# Mutating a nanobody against a CarG family protein

The target was a carbapenem self-resistance protein of the CarG family, from an unclassified Paraburkholderia.

Target sequence: MKPLLPARSLSLSLALAACCTLTYAAPAVQGARVIPVNNGINTLKLQGQHAMAVRAWRENFNAHGFDVVTMYVQDGGAKPGAWNIVPVFDHDAVKPEHLEIVASGGADCMLRDFRLVSAADGKSTSLVTATRDMGDSYADAAKVRFDYYVLTENDEGSAGHPRMYFEWKSSRTASRPYCDVNDAFRDELHLGPTSGQGGAGGE

Starting nanobody, numbered sequentially along the chain: QVQLVESGGGLVQAGGSLRLSCAASGSISDFPNVGWYRQAPGKQRELVAAILVYFMIIYADSVKGRFTLSRDNAKNTVYLQMNSLKPEDTAVYYCNVKGKDEYWGQGTQVTVSS

Backbone model:
Amino acid sequence: MKPLLPARSLSLSLALAACCTLTYAAPAVQGARVIPVNNGINTLKLQGQHAMAVRAWRENFNAHGFDVVTMYVQDGGAKPGAWNIVPVFDHDAVKPEHLEIVASGGADCMLRDFRLVSAADGKSTSLVTATRDMGDSYADAAKVRFDYYVLTENDEGSAGHPRMYFEWKSSRTASRPYCDVNDAFRDELHLGPTSGQGGAGGE
Amino acid sequence: QVQLVESGGGLVQAGGSLRLSCAASGSISDFPNVGWYRQAPGKQRELVAAILVYFMIIYADSVKGRFTLSRDNAKNTVYLQMNSLKPEDTAVYYCNVKGKDEYWGQGTQVTVSS
Repeated sequence: MKPLLPARSLSLSLALAACCTLTYAAPAVQGARVIPVNNGINTLKLQGQHAMAVRAWRENFNAHGFDVVTMYVQDGGAKPGAWNIVPVFDHDAVKPEHLEIVASGGADCMLRDFRLVSAADGKSTSLVTATRDMGDSYADAAKVRFDYYVLTENDEGSAGHPRMYFEWKSSRTASRPYCDVNDAFRDELHLGPTSGQGGAGGE
Repeated sequence: QVQLVESGGGLVQAGGSLRLSCAASGSISDFPNVGWYRQAPGKQRELVAAILVYFMIIYADSVKGRFTLSRDNAKNTVYLQMNSLKPEDTAVYYCNVKGKDEYWGQGTQVTVSS
């Protein structure tokens, strides 16, 4: 005699769990996760390689201090254990290479910030920056531009590029003005702040 | 010079389903960003769903759980499966690909009747 109990009870529980999981497991970004970048030394992996990000506050003794972030990968080649910088290459014809990422703003709003995002399989990494126009003041909403970068390996040995770098791929203006770019990350891209750091720009 | 042609729009009852297709004349796998936007009369064009930087999938809050974006690179086609349609989903739907250059389709009308 097959019991009524196990199949129907299990199916209902699995259905409810699957429904809730799908509903609440639709995070800001599917198939990817935000990599936290806390103040200090952050050890991580970038496409399977040992890496670190160093985030440090540049004190200005007013509301206009800013964070500087530099990124590095460990050389697995001729000098094992050596560190190589991972720069950002913009679409800017005047100054395309930047060795650091800056997060900055004022007392009320962040005007520039970033998110570092990894694909779930660890094989792709993206940098997304958000930059607000100055507008009338630090406290006023203004246009926000997102810039999208992909971590790229210099497999062809092109001169002027390191082994790994973030390469600009595209940009988009946010659908509306924002005061704090972290609200734009949350509302437009569903990219919340990194874990445990508090609110937008709160490091 | 990529041309995008949308299809699969039409009139549907509330609660129904449609599948939009966007056929590209060239390779879409070279574009980091591909997706669907929509514009209702008197409103600004808004994002519906996108794949960003090749791997990040996002949905507008209004369509989460109802719409599914997918891509078939071998067919150079982007799909939008739309389920549980509401009258508020009535709009012209546009396919978009963006990298260094940006391309838009001509749009396909979706009308959801109550």

All structures and binding changes described here were predicted by a computational model, not measured.

1. The CDR1 mutation N33Y was expected to reduce affinity greatly relative to the starting nanobody, the first incumbent. The asparagine had only grazed target Y148 and S170, yet with tyrosine the binder could not be placed reliably. There may have been too little room for so large a ring.

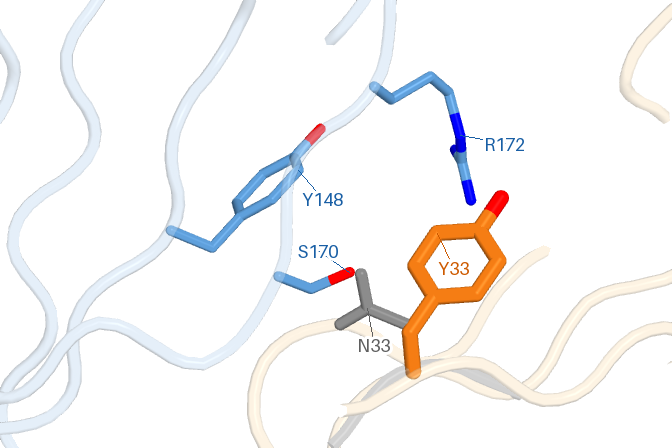
N33Y overlaid on the incumbent's pose, with the old side chain gray, the new one orange and target Y148, S170 and R172 blue. Only one of the repeated predictions is pictured each time, with dashes for its possible hydrogen bonds; the text counts only contacts that most of the models share.

2. With G99I in CDR3, the modelled interaction became much weaker. The glycine backbone had formed a hydrogen bond to target S170, whereas the variant had no dependable binding geometry. A branched side chain may have crowded this target strand or restricted the binder's backbone.

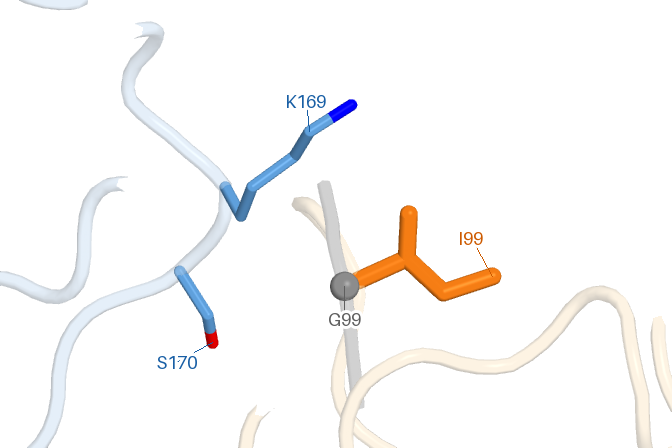
G99I overlaid on the incumbent's pose, beside target K169 and S170.

3. The predicted effect of K98Y, also in CDR3, was strongly negative. Lysine had donated a hydrogen bond to the backbone of target S171; tyrosine lay against target R172 instead. Binder G99 also lost its bond to target S170, and binder P32 and M56 left target K169 and V29, respectively. The new packing apparently could not repay these losses.

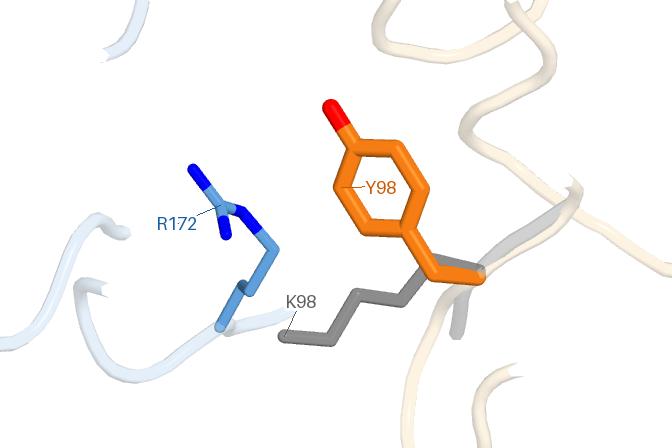
K98Y near target R172, with the incumbent overlaid on the variant's pose.

4. M56L + I57F + Y59K, all in CDR2, was predicted to be very harmful. In the incumbent, M56 had rested on target V29 and V117, I57 had paired its backbone with that of target Q30, and Y59 had touched Q30 while its backbone bonded to target H190. The variant gave no credible complex, so no particular contact or mutation could be blamed.

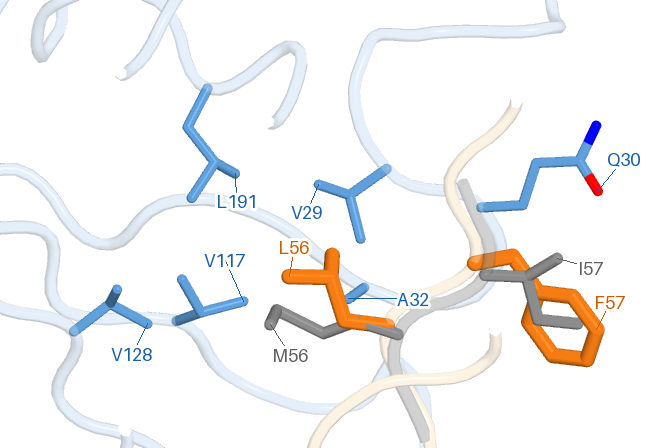
M56L + I57F overlaid on the incumbent's pose, near target V29, Q30 and V117.

5. L52R + I57T + G99I was expected to reduce affinity sharply. Binder L52 had packed against target Y148, and the backbones of I57 and G99 had bonded to target Q30 and S170. No reliable arrangement replaced this one. Because G99I had been damaging alone, the variant revealed little about the other two mutations.

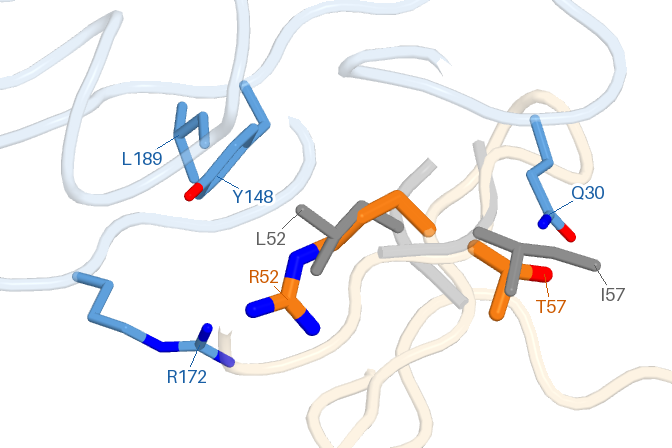
L52R + I57T overlaid on the incumbent's pose, with target Q30, Y148, R172 and L189.

6. The modelled interaction weakened greatly with M56F + I57M + K98R. The binder shifted, and F56 met target A32, V117 and L191, while R98 kept the bond to the backbone of target S171 and leaned on R172. Binder N33 gained a hydrogen bond to target S170, but G99 lost its own, and M57 no longer paired with target Q30. Losing these backbone bonds may have outweighed the added packing.

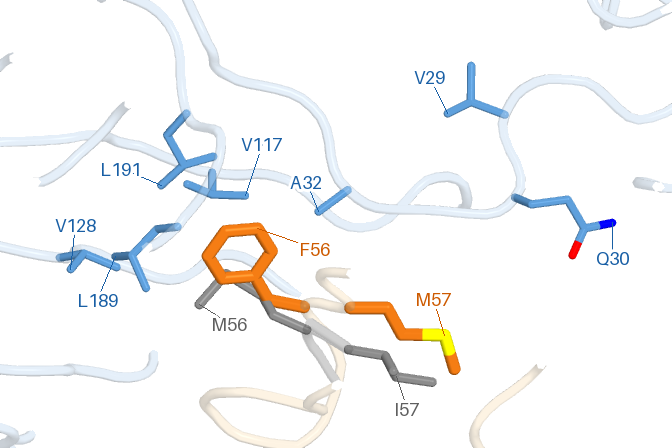
M56F + I57M among target V29, Q30, A32, V117 and L191.

7. For Y54F + Y59L + G99D, the predicted effect was large and negative. F54 still touched target V150, and L59 kept the backbone bond to target H190 but gave up contact with Q30. D99 merely brushed target K169 and S170, without glycine's hydrogen bond or a salt bridge to the lysine. Position 99 was a plausible cause, although this variant did not isolate it.

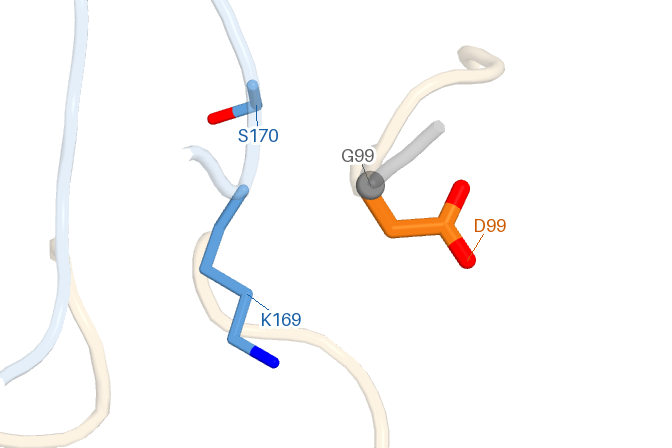
G99D beside target K169 and S170.

8. Y54W + I58Y + K98Q was expected to enhance affinity. Where Y54 had reached only target V150, the broader tryptophan ring covered S126, Y148, V150 and K169. Binder position 58 exchanged target V29 and L189 for H190. Q98 traded the bond to target S171 for packing and a hydrogen bond with R172, plausibly because a neutral amide suits an arginine neighbour better than a positive lysine does. As the pose shifted, binder P32 moved from target K169 to Y148 and S170, and binder N33 bonded to target Y148, although binder V53 lost some packing. No single mutation could be credited, and all three were carried forward in the new incumbent.

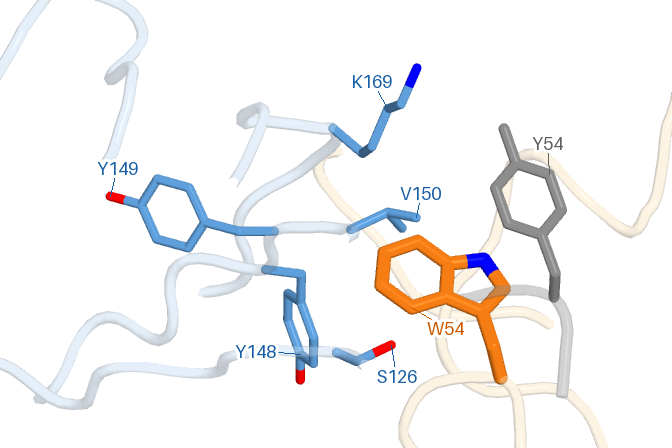
Y54W with target S126, Y148, Y149, V150 and K169.

9. The CDR2 mutation F55L was predicted to be helpful. Phenylalanine had lain against target A119, S124, T125 and S126; leucine kept S124 and T125 and reached V117 and S118. Binder W54 lost contact with target S126, which now formed a hydrogen bond with the backbone of binder V53, and binder I57 gained packing against target V29. The smaller hydrophobic side chain probably let the loop settle more closely against the target's strands. This variant became the incumbent.

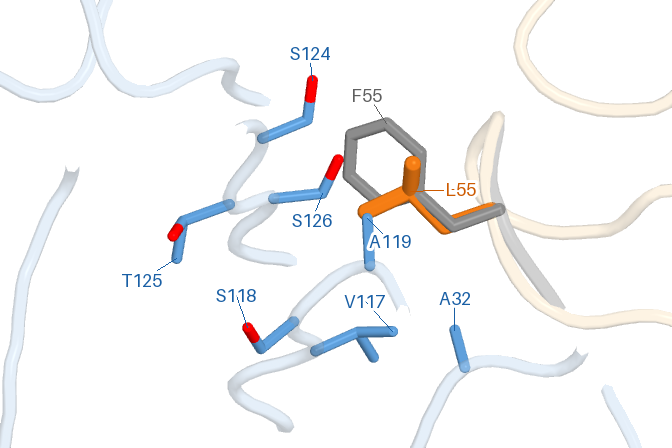
F55L near target V117 to A119 and S124 to S126, with the earlier binder overlaid on the variant's pose.

10. W54F + L55W + M56F made the modelled interaction much weaker. F54 retained target Y148, V150 and K169, though with a smaller ring. W55 left target V117 and S118 for the same partners that phenylalanine had used. Binder M56 had by now spanned target A32, R33, V117 and L191, but F56 kept only A32 and L191. Rigid rings at 55 and 56 seemed to fit this patch less well than aliphatic chains.

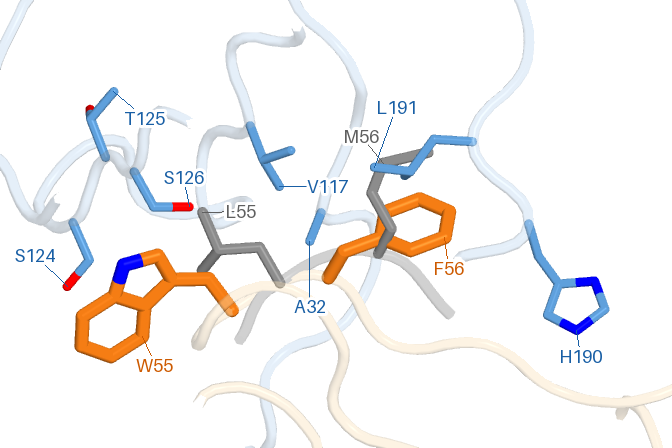
L55W + M56F with target A32, V117, S124 to S126 and L191.

11. G99F was expected to lower affinity substantially. Glycine had only skirted target S170, S171 and R172 in this incumbent, and phenylalanine added packing against S170. Binder L52 and W54 gained contacts too, but Q98 lost its hydrogen bond to target R172, P32 left target S170, and V53 left target Y148. Accommodating the ring apparently disturbed interactions worth more than those it created.

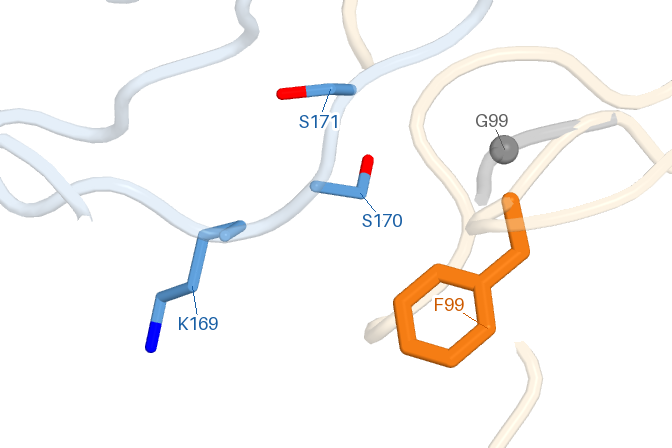
G99F beside target K169, S170 and S171.

12. A strongly negative effect was predicted for W54M + I57Q + K100T. Methionine kept target V150 and K169 but exchanged Y148 for S126, and polar Q57 scarcely reached target V29, where isoleucine had packed. T100 preserved the backbone pairing with target S171 and added another bond there, but lacked the one to S170. The bond from binder Q98 to target R172 also disappeared. Reduced hydrophobic cover and altered CDR3 bonding could both have contributed.

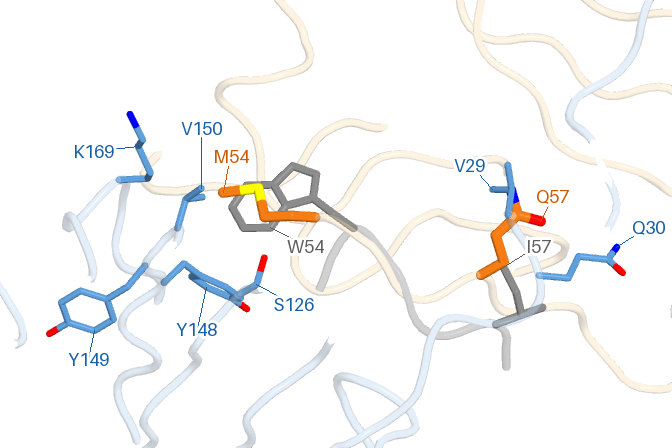
W54M + I57Q with target V29, Q30, S126, Y148, V150 and K169.

13. P32G + L52R + Q98R was predicted to be severely harmful. Proline had rested against target Y148 and S170, leucine against L189, and glutamine against R172. No trustworthy pose emerged for the variant. Glycine may have loosened CDR1, while the arginines would have brought positive charge beside a hydrophobic residue and another arginine.

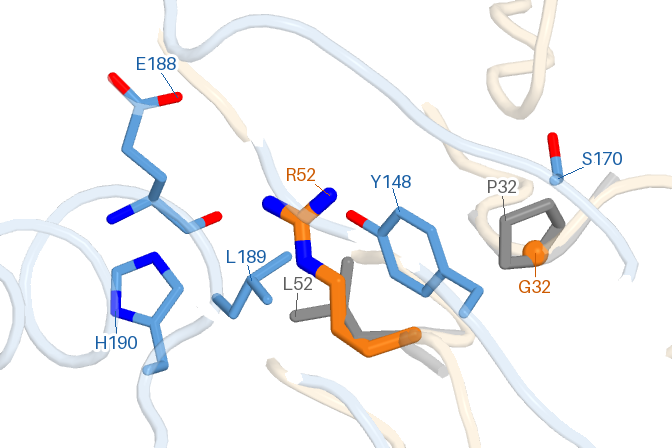
P32G + L52R overlaid on the incumbent's pose, near target Y148, S170 and L189.

14. With L52S alone, the modelled interaction grew far weaker. Leucine had packed against L189, on a target helix, and the serine variant could not be positioned with confidence. A short polar side chain presumably could not replace that hydrophobic contact, suggesting that even a residue with one main partner could matter greatly.

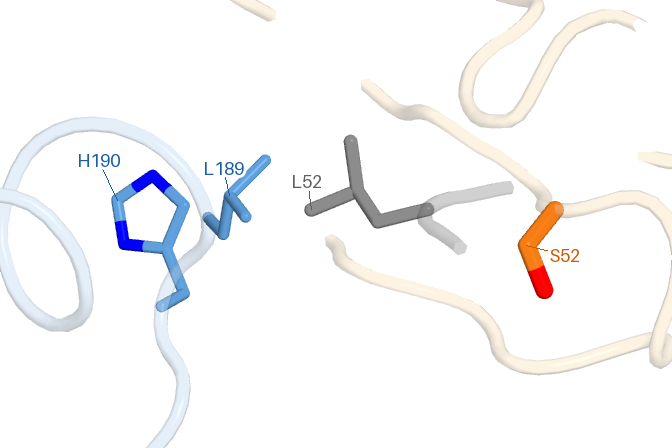
L52S overlaid on the incumbent's pose, beside target L189 and H190.

15. L52I + Y58T + G99V was expected to reduce affinity markedly. Binder L52 and Y58 had covered target L189 and H190, with G99 lying near target S170 to R172, but the variant's placement was uncertain. All three replacements branch close to the backbone, which may have constrained the loops. Their separate effects remained unknown.

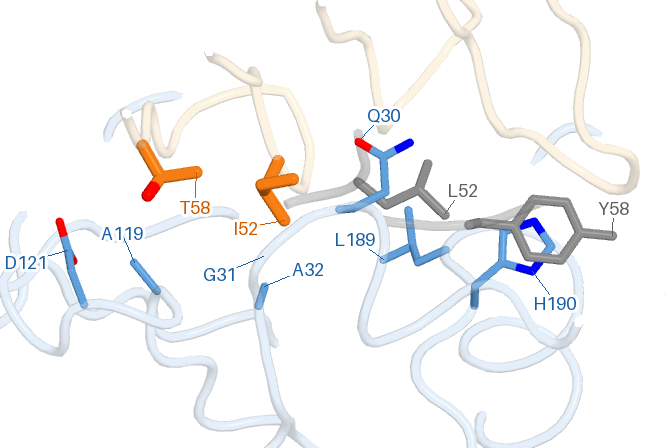
L52I + Y58T overlaid on the incumbent's pose, near target Q30, L189 and H190.

16. The predicted effect of N33H + Y58R + G99M was heavily negative. H33 kept the hydrogen bond to target Y148 and added packing there and on L189. R58 stayed against target H190 and bonded to its backbone, while M99 made only glancing contacts. The binder shifted, bringing its Y37, L47 and L52 onto target H190, but separating P32 from target S170, L52 from target L189 and L55 from target S118. With both gains and losses, the contacts did not readily explain so large a decline.

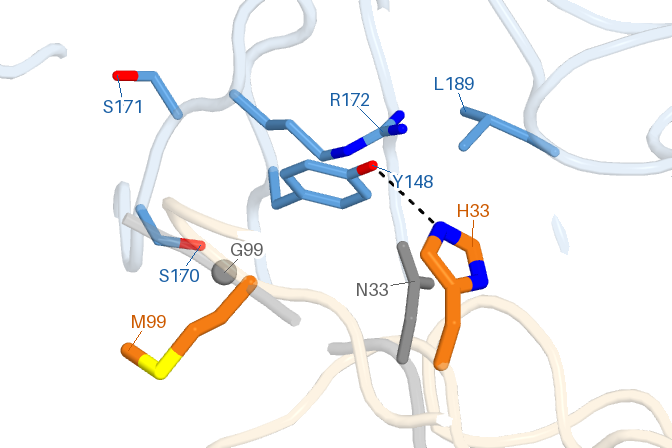
N33H + G99M with target Y148, S170, S171, R172 and L189.

The best design was variant 9, carrying Y54W + F55L + I58Y + K98Q. Its interface was predicted with confidence, and its modelled interaction was much stronger than that of the starting nanobody.

Final sequence: QVQLVESGGGLVQAGGSLRLSCAASGSISDFPNVGWYRQAPGKQRELVAAILVWLMIYYADSVKGRFTLSRDNAKNTVYLQMNSLKPEDTAVYYCNVQGKDEYWGQGTQVTVSS

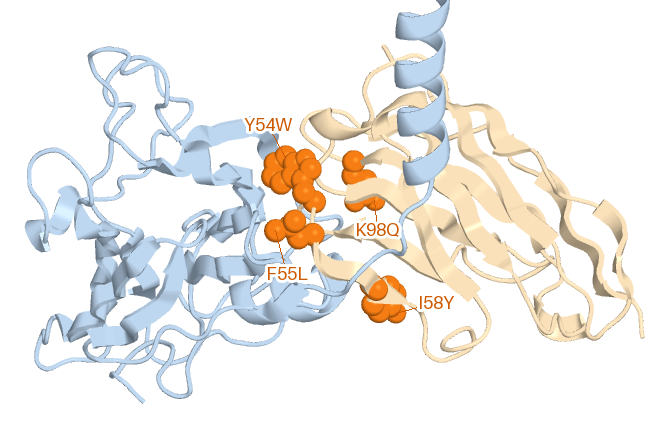
The whole final complex, with the target pale blue, the binder pale orange and side chains that differ from the start as orange spheres.

Against this target, the predictions favored a largely hydrophobic CDR2 with side chains of suitable size. The clearest evidence came from single mutations: leucine was preferred to serine at binder position 52, against target L189, and to phenylalanine at 55, against target V117, S118, S124 and T125. Tryptophan at 54, over target Y148, V150 and K169, and tyrosine at 58, against target H190, were supported only as a group with glutamine at 98. Binder V53, M56 and I57 completed the nonpolar surface.

Around that surface, the favored design relied on compact or polar residues. Binder P32 and N33 met target Y148, the backbone of binder K100 paired with target S171, and target R172 received a hydrogen bond from binder Q98 and a salt bridge from binder E102.

The predictions argued against tyrosine at binder positions 33 and 98, and for keeping glycine at 99, since every variant that replaced it fared much worse. Arginine at 52 or 98 and phenylalanine at 56 were also suspect, although they were tried only in combinations. Added bulk that displaced existing hydrogen bonds and packing was often predicted to weaken binding, even when it created new contacts.